The target is a Cas4 family exonuclease from Klausavirus, or possibly one domain of it. The site spans helices, a short strand and neighboring loops, and the binder is an antibody Fv.

Target sequence: MTTYPQPLRDLATLVVTAQHAWTTETELQASIAETLKAAGLDPTREVVLSGGLGRVDLMVGKVGVEVKIKGSWQQLTRQVMRYTHAPEIGALLVITTKAAHAQNVPVQANGKPILTVFLNGAF

Starting design: VH: QITLKESGPTLVKPTQTLTLTCTFSGFSLSDPRVGYSWIRQPPGKALEWLASIDSDDDKVNNPSLKSRLTVTKDTSKNQVVLTMTNMDPVDTATYYCARERYDPKLGQLIEIWGQGTLVTVSS VL: DIQMTQSPSSLSTSVGDRVTITCRASQDILISVAWYQQKPGKAPKLLIYAASTLQSGVASRFSGSGSGTDFTFTISSLQPEDVATYFCQQRFSPYETFGQGTKLEIK

The predicted pose of the binder on its target:
């Protein structure tokens, strides 16, 4: 049975309980940021990670949040694996509308948990 | 309004291949928030999900039925097609197609099922 | 594979009574539960998704709650037209699975 740290589960639950109006990935990212902000959190958008490891869509404390509405699970896996090398990242939350992402993205890397959430059942 | 209708044979002999077609109207195929599923229900038994396909042709098959299932989409005909090989009397069931769409204006999931078609597998 | 264990398997109660049906998931699925109503000879009808969100056009007497592994579906005041079989479904995994169903009857 897979169990995630409570802070990671809390962020995931906030996102999935909210209604998000979007047509683009950028709009979904903004809606998620507003949901987290309305819950009293302080999300930072488009955070550049140390060591040239990339840019994560949102950060809340040490939790990186990555949002995907398309693309291959292999590309996403390489991206999240890369992010787990960054010291700013203690855990990752992946919000996806793609079934393949939810099936195949690993649940941890480099000792850091990765929770992938399949948003609203869309395929 | 959007409607779904399953069509195909109602009687199939053991070992034959079943092909079912789901035809729909009132649909935009470029919307990445749409998914189609095939679900079956043996008489008096629980629902069993078979396969799904999204607007990007990403597919998921029930692993218990693995290589027996193929799902495809024909956007020019507004059709989703299920093919199931090596039919057996235990596969006798009502077969449903279903469509889910995330409404971007309402921020809500909308799910519609077809009426279902009973497929009997016997000699 | 995420199993959904639904209880009770059948329930007989009176018009106006409160009805409660539960599902337990074999793992944490957050709020990714849907509830369906199926009348004899008809396709299932989605009532609730995301544990507590009513589908458009569904009567307010239907409700759902829960998160994690334990989920509850409630009819606040049973009506004669609510006689049906009710199913839960997990949507956390793309490999969707359904509960065994609860057959609801009126005494």
């Amino acid at each position: 049975m897979t169990t995630y740290p409570q802070p990671l589960r809390d962020l995931a639950t906030l996102v999935v309980t909210a209604q998000h109006a979007w047509t683009t990935e950028t709009e979904l990212q903004a809606s998620i940021a507003e949901t987290l902000k309305a819950a009293g959190l302080d999300p930072t958008r488009e955070v550049v990670l140390s060591g040239g490891l990339g840019r994560v869509d949102l950060m809340v404390g040490k939790v990186g949040v990555e949002v995907k509405i398309k693309g291959s699970w292999q590309q996403l896996t390489r991206q999240v694996m890369r992010y787990t090398h960054a010291p700013e990242i203690g855990a990752l939350l992946v919000i996806t509308t793609k079934a393949a992402h939810a099936q195949n993205v690993p649940v941890q890397a480099n000792g850091k948990p990765i929770l992938t959430v399949f948003l609203n059942g869309a395929f | 309004q959007i409607t779904l209708k399953e069509s195909g044979p109602t009687l199939v002999k053991p070992t034959q291949t079943l092909t079912l077609t789901c035809t729909f109207s009132g649909f935009s195929l470029s919307d990445p928030r749409v998914g189609y599923s095939w679900i079956r229900q043996p008489p008096g038994k629980a629902l069993e999900w078979l396969a799904s396909i999204d607007s990007d042709d990403d597919k998921v098959n029930n692993p218990s039925l693995k290589s027996r299932l193929t799902v495809t989409k024909d956007t020019s005909k507004n059709q989703v097609v299920l093919t199931m090989t090596n039919m057996d009397p235990v596969d006798t069931a009502t077969y449903y197609c279903a469509r889910e769409r995330y409404d971007p204006k309402l921020g809500q999931l909308i799910e519609i099922w077809g009426q279902g078609t009973l497929v009997t597998v016997s000699s | 594979d995420i199993q959904m264990t639904q209880s009770p398997s059948s329930l007989s109660t009176s018009v106006g009574d409160r009805v409660t049906i539960t599902c337990r998931a074999s793992q944490d699925i957050l709020i990714s539960v849907a509830w369906y109503q199926q009348k004899p000879g008809k396709a299932p009808k989605l009532l609730i998704y995301a544990a507590s969100t009513l589908q458009s056009g569904v009567a307010s007497r239907f409700s759902g709650s829960g998160s994690g592994t334990d989920f509850t579906f409630t009819i606040s005041s049973l009506q004669p037209e609510d006689v049906a079989t009710y199913f839960c479904q997990q949507r956390f995994s793309p490999y969707e699975t359904f509960g065994q169903g609860t057959k609801l009857e009126i005494k």

All structures and changes in binding described here come from computation, not experiment. Antibody residues carry H: for the heavy chain or L: for the light chain and are numbered sequentially along each, while target residues have no prefix. The starting design is the first lead, and each new design is compared with the current lead.

With glutamate in place of H:Tyr102, computed binding goes down. In CDR-H3, the tyrosine rests against His20 and Asn120 and hydrogen-bonds to the His20 backbone. The mutant has no reliable pose, but a small, charged carboxylate is plausibly a poor substitute for the broad ring.

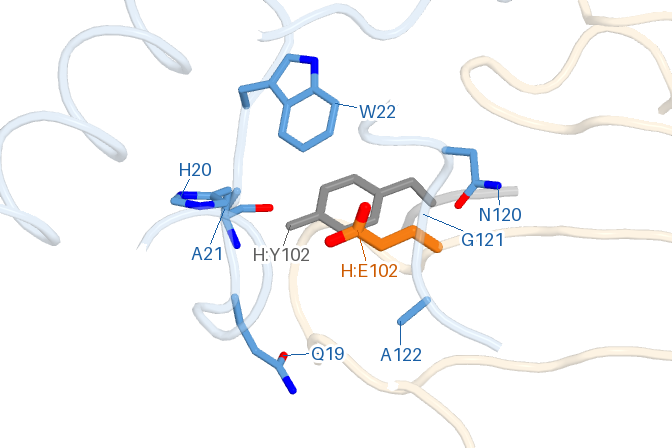
Glutamate (orange) in place of H:Tyr102 (gray), with target residues including His20 and Asn120 in blue. Here and below, any dashes link polar atoms that lie close in one sampled model; the text counts only contacts that most of the models share.

Methionine in place of L:Ile31 is predicted to bind worse. This CDR-L1 isoleucine lies against Val16 and Thr17 on a target helix. The model cannot place the mutant with confidence, which hints that hydrophobicity alone is not enough here.

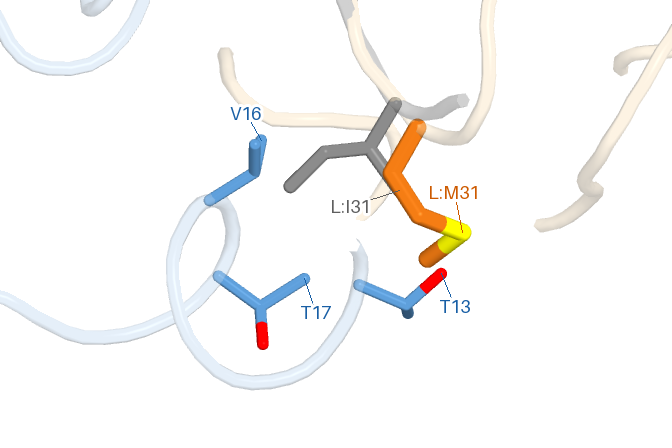
Methionine in place of L:Ile31, near Thr13, Val16 and Thr17.

Asparagine in place of L:Ile31 is computed to be unfavorable. Again the pose is uncertain. Asparagine is close to isoleucine in size, but its polar amide probably makes a poor partner for Val16.

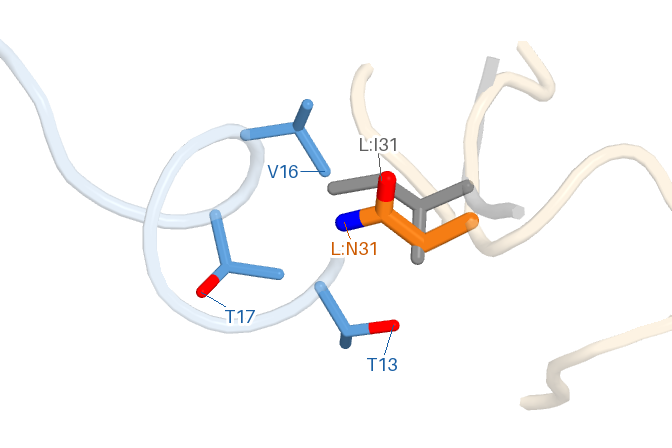
Asparagine in place of L:Ile31, near Thr13, Val16 and Thr17.

A design with leucine in place of L:Phe92 is less likely to bind, by the model. The CDR-L3 phenylalanine covers Leu115 on the target strand. Leucine may cover that surface less well, though there is no dependable structure to check.

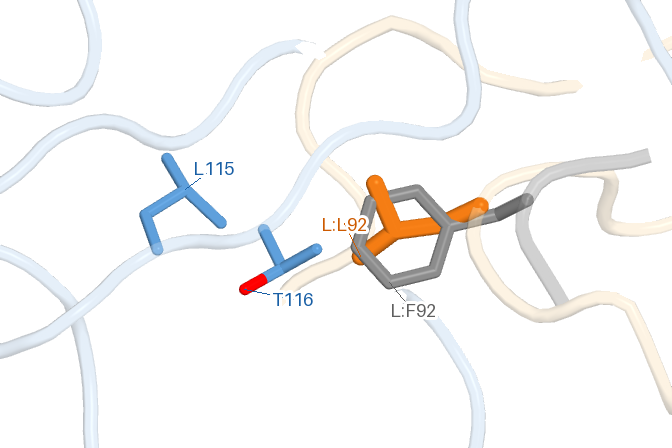
Leucine in place of L:Phe92, beside Leu115 and Thr116.

Serine in place of H:Arg33 lowers computed binding. The CDR-H1 arginine lies along Trp22 and hydrogen-bonds to its backbone. The mutant's placement is unresolved, but serine is presumably too short to do both jobs.

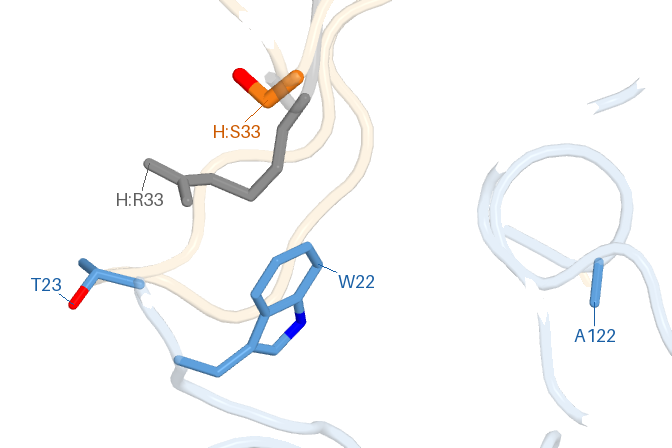
Serine in place of H:Arg33, near Trp22, Thr23 and Ala122.

Asparagine in place of L:Thr53 leaves computed binding about the same. Both residues only graze Gln19 from CDR-L2, so little seems to depend on this choice. Elsewhere, L:Asp28 adds packing against Arg9. The lead is unchanged.

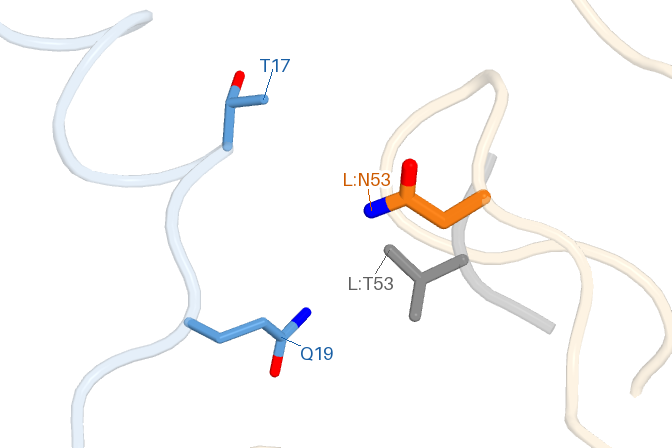
Asparagine in place of L:Thr53, near Thr17 and Gln19.

Lysine in place of H:Arg33 is computed to be roughly neutral. It preserves both the packing and the backbone hydrogen bond at Trp22, although H:Tyr102 loses contact with Asn120. Set beside serine, this suggests that the position needs a long, positively charged donor. The lead keeps arginine.

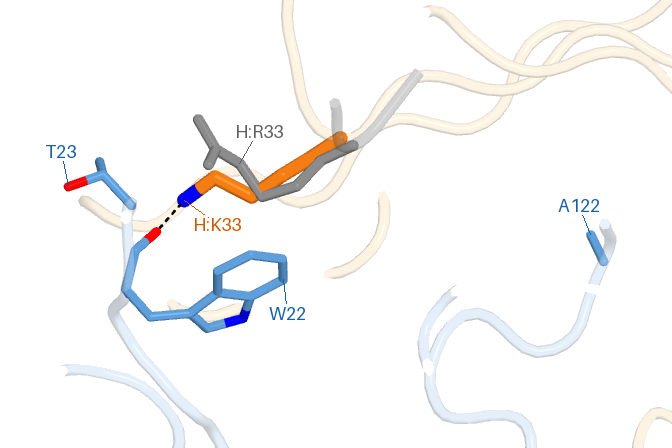
Lysine in place of H:Arg33, near Trp22, Thr23 and Ala122.

With tyrosine in place of H:Gly35, the design is predicted to bind far better. The CDR-H1 glycine scarcely reaches Phe123, whereas tyrosine packs against Ala99 and Phe118 and hydrogen-bonds to the backbones of Thr97 and Ala99. The pose shifts too: H:Val60 meets Ala99, and H:Tyr102 and H:Leu109 meet Phe123, while H:Asp54 leaves Phe123 and H:Tyr102 leaves Asn120. The ring probably fills space that glycine leaves empty, and the resettled interface may contribute. This design becomes the current lead.

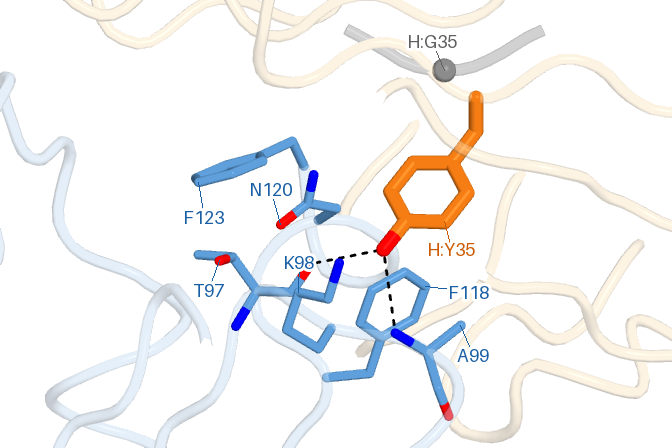
Tyrosine in place of H:Gly35, among Thr97, Ala99, Phe118 and Phe123.

Glutamate in place of L:Pro94 sends computed binding sharply down. The CDR-L3 proline nestles against Ala99, Ala102 and Gln103, and no trustworthy pose emerges without it. Glutamate may both loosen the loop and push a charge against the alanines, so proline stays.

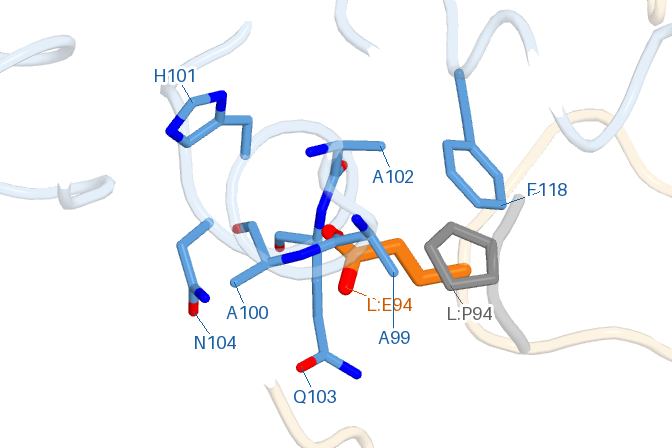
Glutamate in place of L:Pro94, overlaid on the earlier design's pose near Ala99, Ala102 and Gln103.

Phenylalanine in place of L:Ser32 is predicted to bind about as well as the current lead. The CDR-L1 serine only brushes Gly121 and Ala122, while the ring packs against both, plus Val16 and Val117. Elsewhere, H:Pro104 gains Thr23, but L:Gln27 loses Thr2 and L:Leu30 loses Ala12. The cost of accommodating the ring may cancel its benefit, and the mutation is not carried forward.

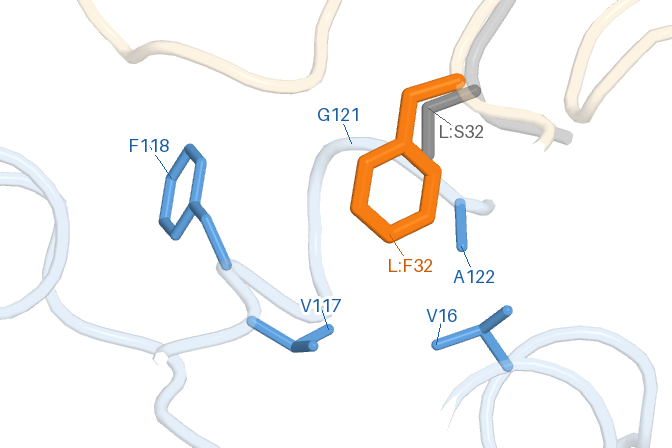
Phenylalanine in place of L:Ser32, among Val16, Val117, Gly121 and Ala122.

Phenylalanine in place of L:Ile31 is computed to be strongly unfavorable. The ring touches Thr13 instead of Val16 and Thr17. Although L:Leu30 gains Leu115 and L:Pro94 gains Phe118, H:Tyr35 loses its backbone hydrogen bonds and its packing against Ala99. Together with methionine and asparagine, this suggests that the helix prefers a compact, branched, nonpolar partner. Isoleucine stays.

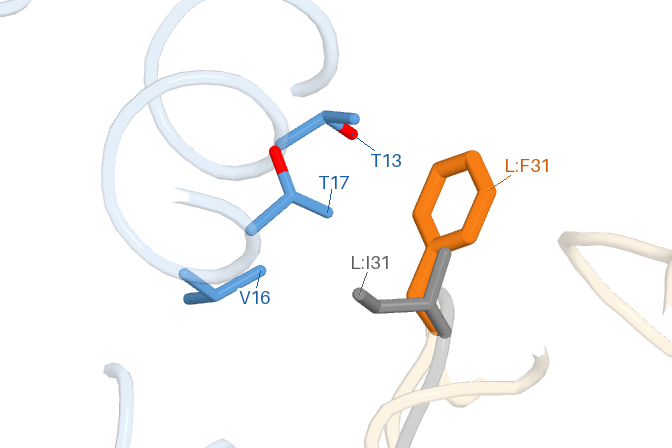
Phenylalanine in place of L:Ile31, near Thr13, Val16 and Thr17.

Arginine in place of H:Glu100 makes the design far more likely to bind, by the model. In the current lead this CDR-H3 glutamate has no stable target contact, whereas arginine hydrogen-bonds to the Asn120 backbone. Its reach and its ability to donate to a carbonyl, which a carboxylate lacks, may explain the gain.

New backbone hydrogen bonds also run from H:Arg33 to His20 and from H:Asp58 to Ala99. H:Tyr35 now packs against Asn120 and gives up its Thr97 and Ala99 contacts, so those are apparently dispensable. This design, carrying H:Tyr35 and H:Arg100, becomes the current lead.

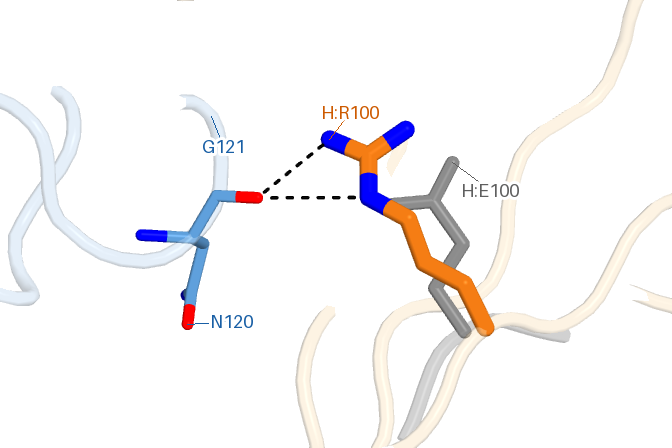
Arginine in place of H:Glu100, near Asn120 and Gly121, with the old binder overlaid on the new pose.

With threonine in place of H:Asp31, computed binding is essentially unchanged. Neither residue engages the target consistently from this CDR-H1 position. Nearby, H:Arg33 trades the backbone of His20 for that of Trp22, seemingly an even exchange. The lead keeps aspartate.

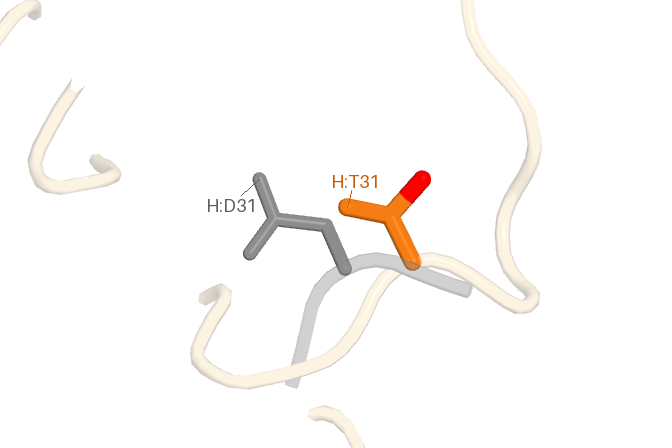
Threonine in place of H:Asp31, with no target residue close enough to draw.

Valine in place of L:Tyr95 makes little difference to predicted binding. The CDR-L3 tyrosine leans on Gln103, which valine hardly reaches, while H:Tyr102 picks up Phe123. Either the lost contact matters little or the new one compensates. Tyrosine is retained.

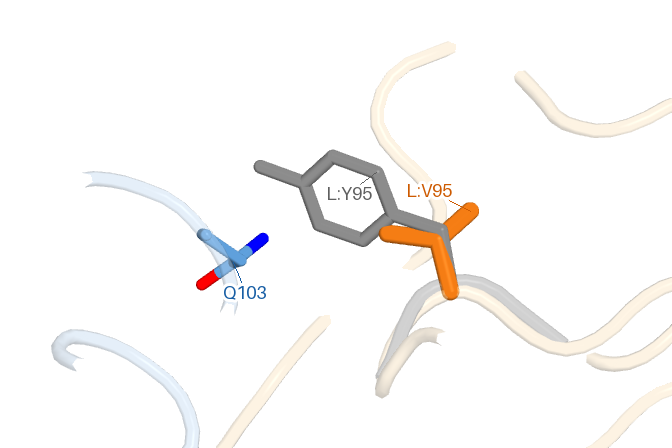
Valine in place of L:Tyr95, beside Gln103.

Glutamate in place of H:Asp58 is predicted to bind worse. In CDR-H2, both acids pack against Lys98, form a salt bridge with it and hydrogen-bond to the Ala99 backbone. Glutamate also bonds to the Ala100 backbone, H:Asp54 and H:Asp56 gain salt bridges to Lys98, and H:Tyr102 gains Phe123. Against that, H:Tyr35 loses Asn120 and H:Val60 loses Ala99. These contacts do not clearly explain the decline, though the longer side chain may disturb nearby packing. Aspartate stays.

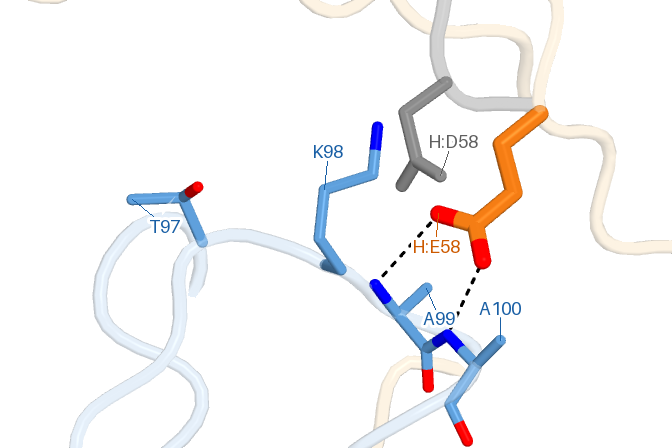
Glutamate in place of H:Asp58, near Lys98, Ala99 and Ala100.

With leucine in place of L:Ser32, computed binding goes up. Where serine skims Gly121 and Ala122, leucine packs against Val16 and Ala122. H:Arg100 adds packing and a backbone hydrogen bond at Phe123, while H:Arg33 loses its bond to His20 and L:Tyr49 loses Phe123. Leucine may fit this nonpolar gap more comfortably than phenylalanine, though that comparison spans different leads. The mutation is kept.

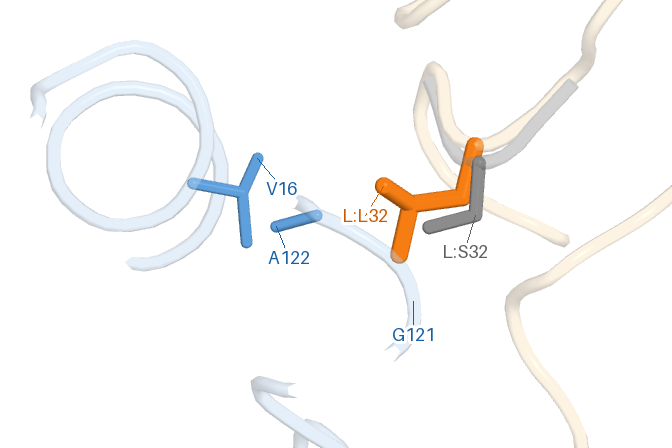
Leucine in place of L:Ser32, among Val16, Gly121 and Ala122.

The best design overall combines H:Tyr35, H:Arg100 and L:Leu32, and is predicted to bind far better than the start, with a confidently modelled interface.

Final design: VH: QITLKESGPTLVKPTQTLTLTCTFSGFSLSDPRVYYSWIRQPPGKALEWLASIDSDDDKVNNPSLKSRLTVTKDTSKNQVVLTMTNMDPVDTATYYCARRRYDPKLGQLIEIWGQGTLVTVSS VL: DIQMTQSPSSLSTSVGDRVTITCRASQDILILVAWYQQKPGKAPKLLIYAASTLQSGVASRFSGSGSGTDFTFTISSLQPEDVATYFCQQRFSPYETFGQGTKLEIK

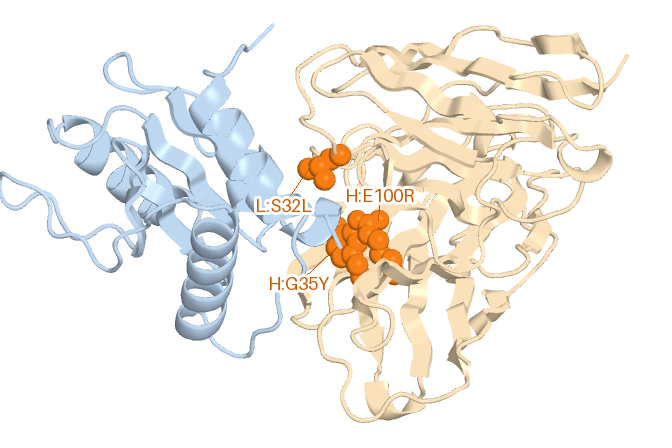
The final complex, with the target pale blue, the binder pale orange, and the changed side chains H:Tyr35, H:Arg100 and L:Leu32 as orange spheres.

Against this target, the predictions favor a heavy chain that grips the C-terminal stretch, with a tyrosine ring at H:35 against Phe118 and Asn120, and an arginine at H:100 reaching the backbones of Asn120 and Phe123. Around these, they favor a long basic residue at H:33 for Trp22, tyrosine at H:102 near Gln19 and His20, and the shorter acid, aspartate, at H:58 for Lys98.

On the light chain they favor well-fitted nonpolar groups: isoleucine at L:31 and leucine at L:32 around Val16, phenylalanine at L:92 on Leu115, and proline at L:94 against the helix bearing Ala102. Positions H:31, L:53 and L:95 tolerate the mutations tried.

The predictions most strongly disfavor glutamate at L:94 and a bulky ring at L:31. They also argue against methionine or asparagine at L:31, markedly smaller side chains at H:33 or L:92, and glutamate at H:102 or H:58. Extra contacts alone do not ensure better computed binding, so each mutation is best judged by its effect on the whole interface.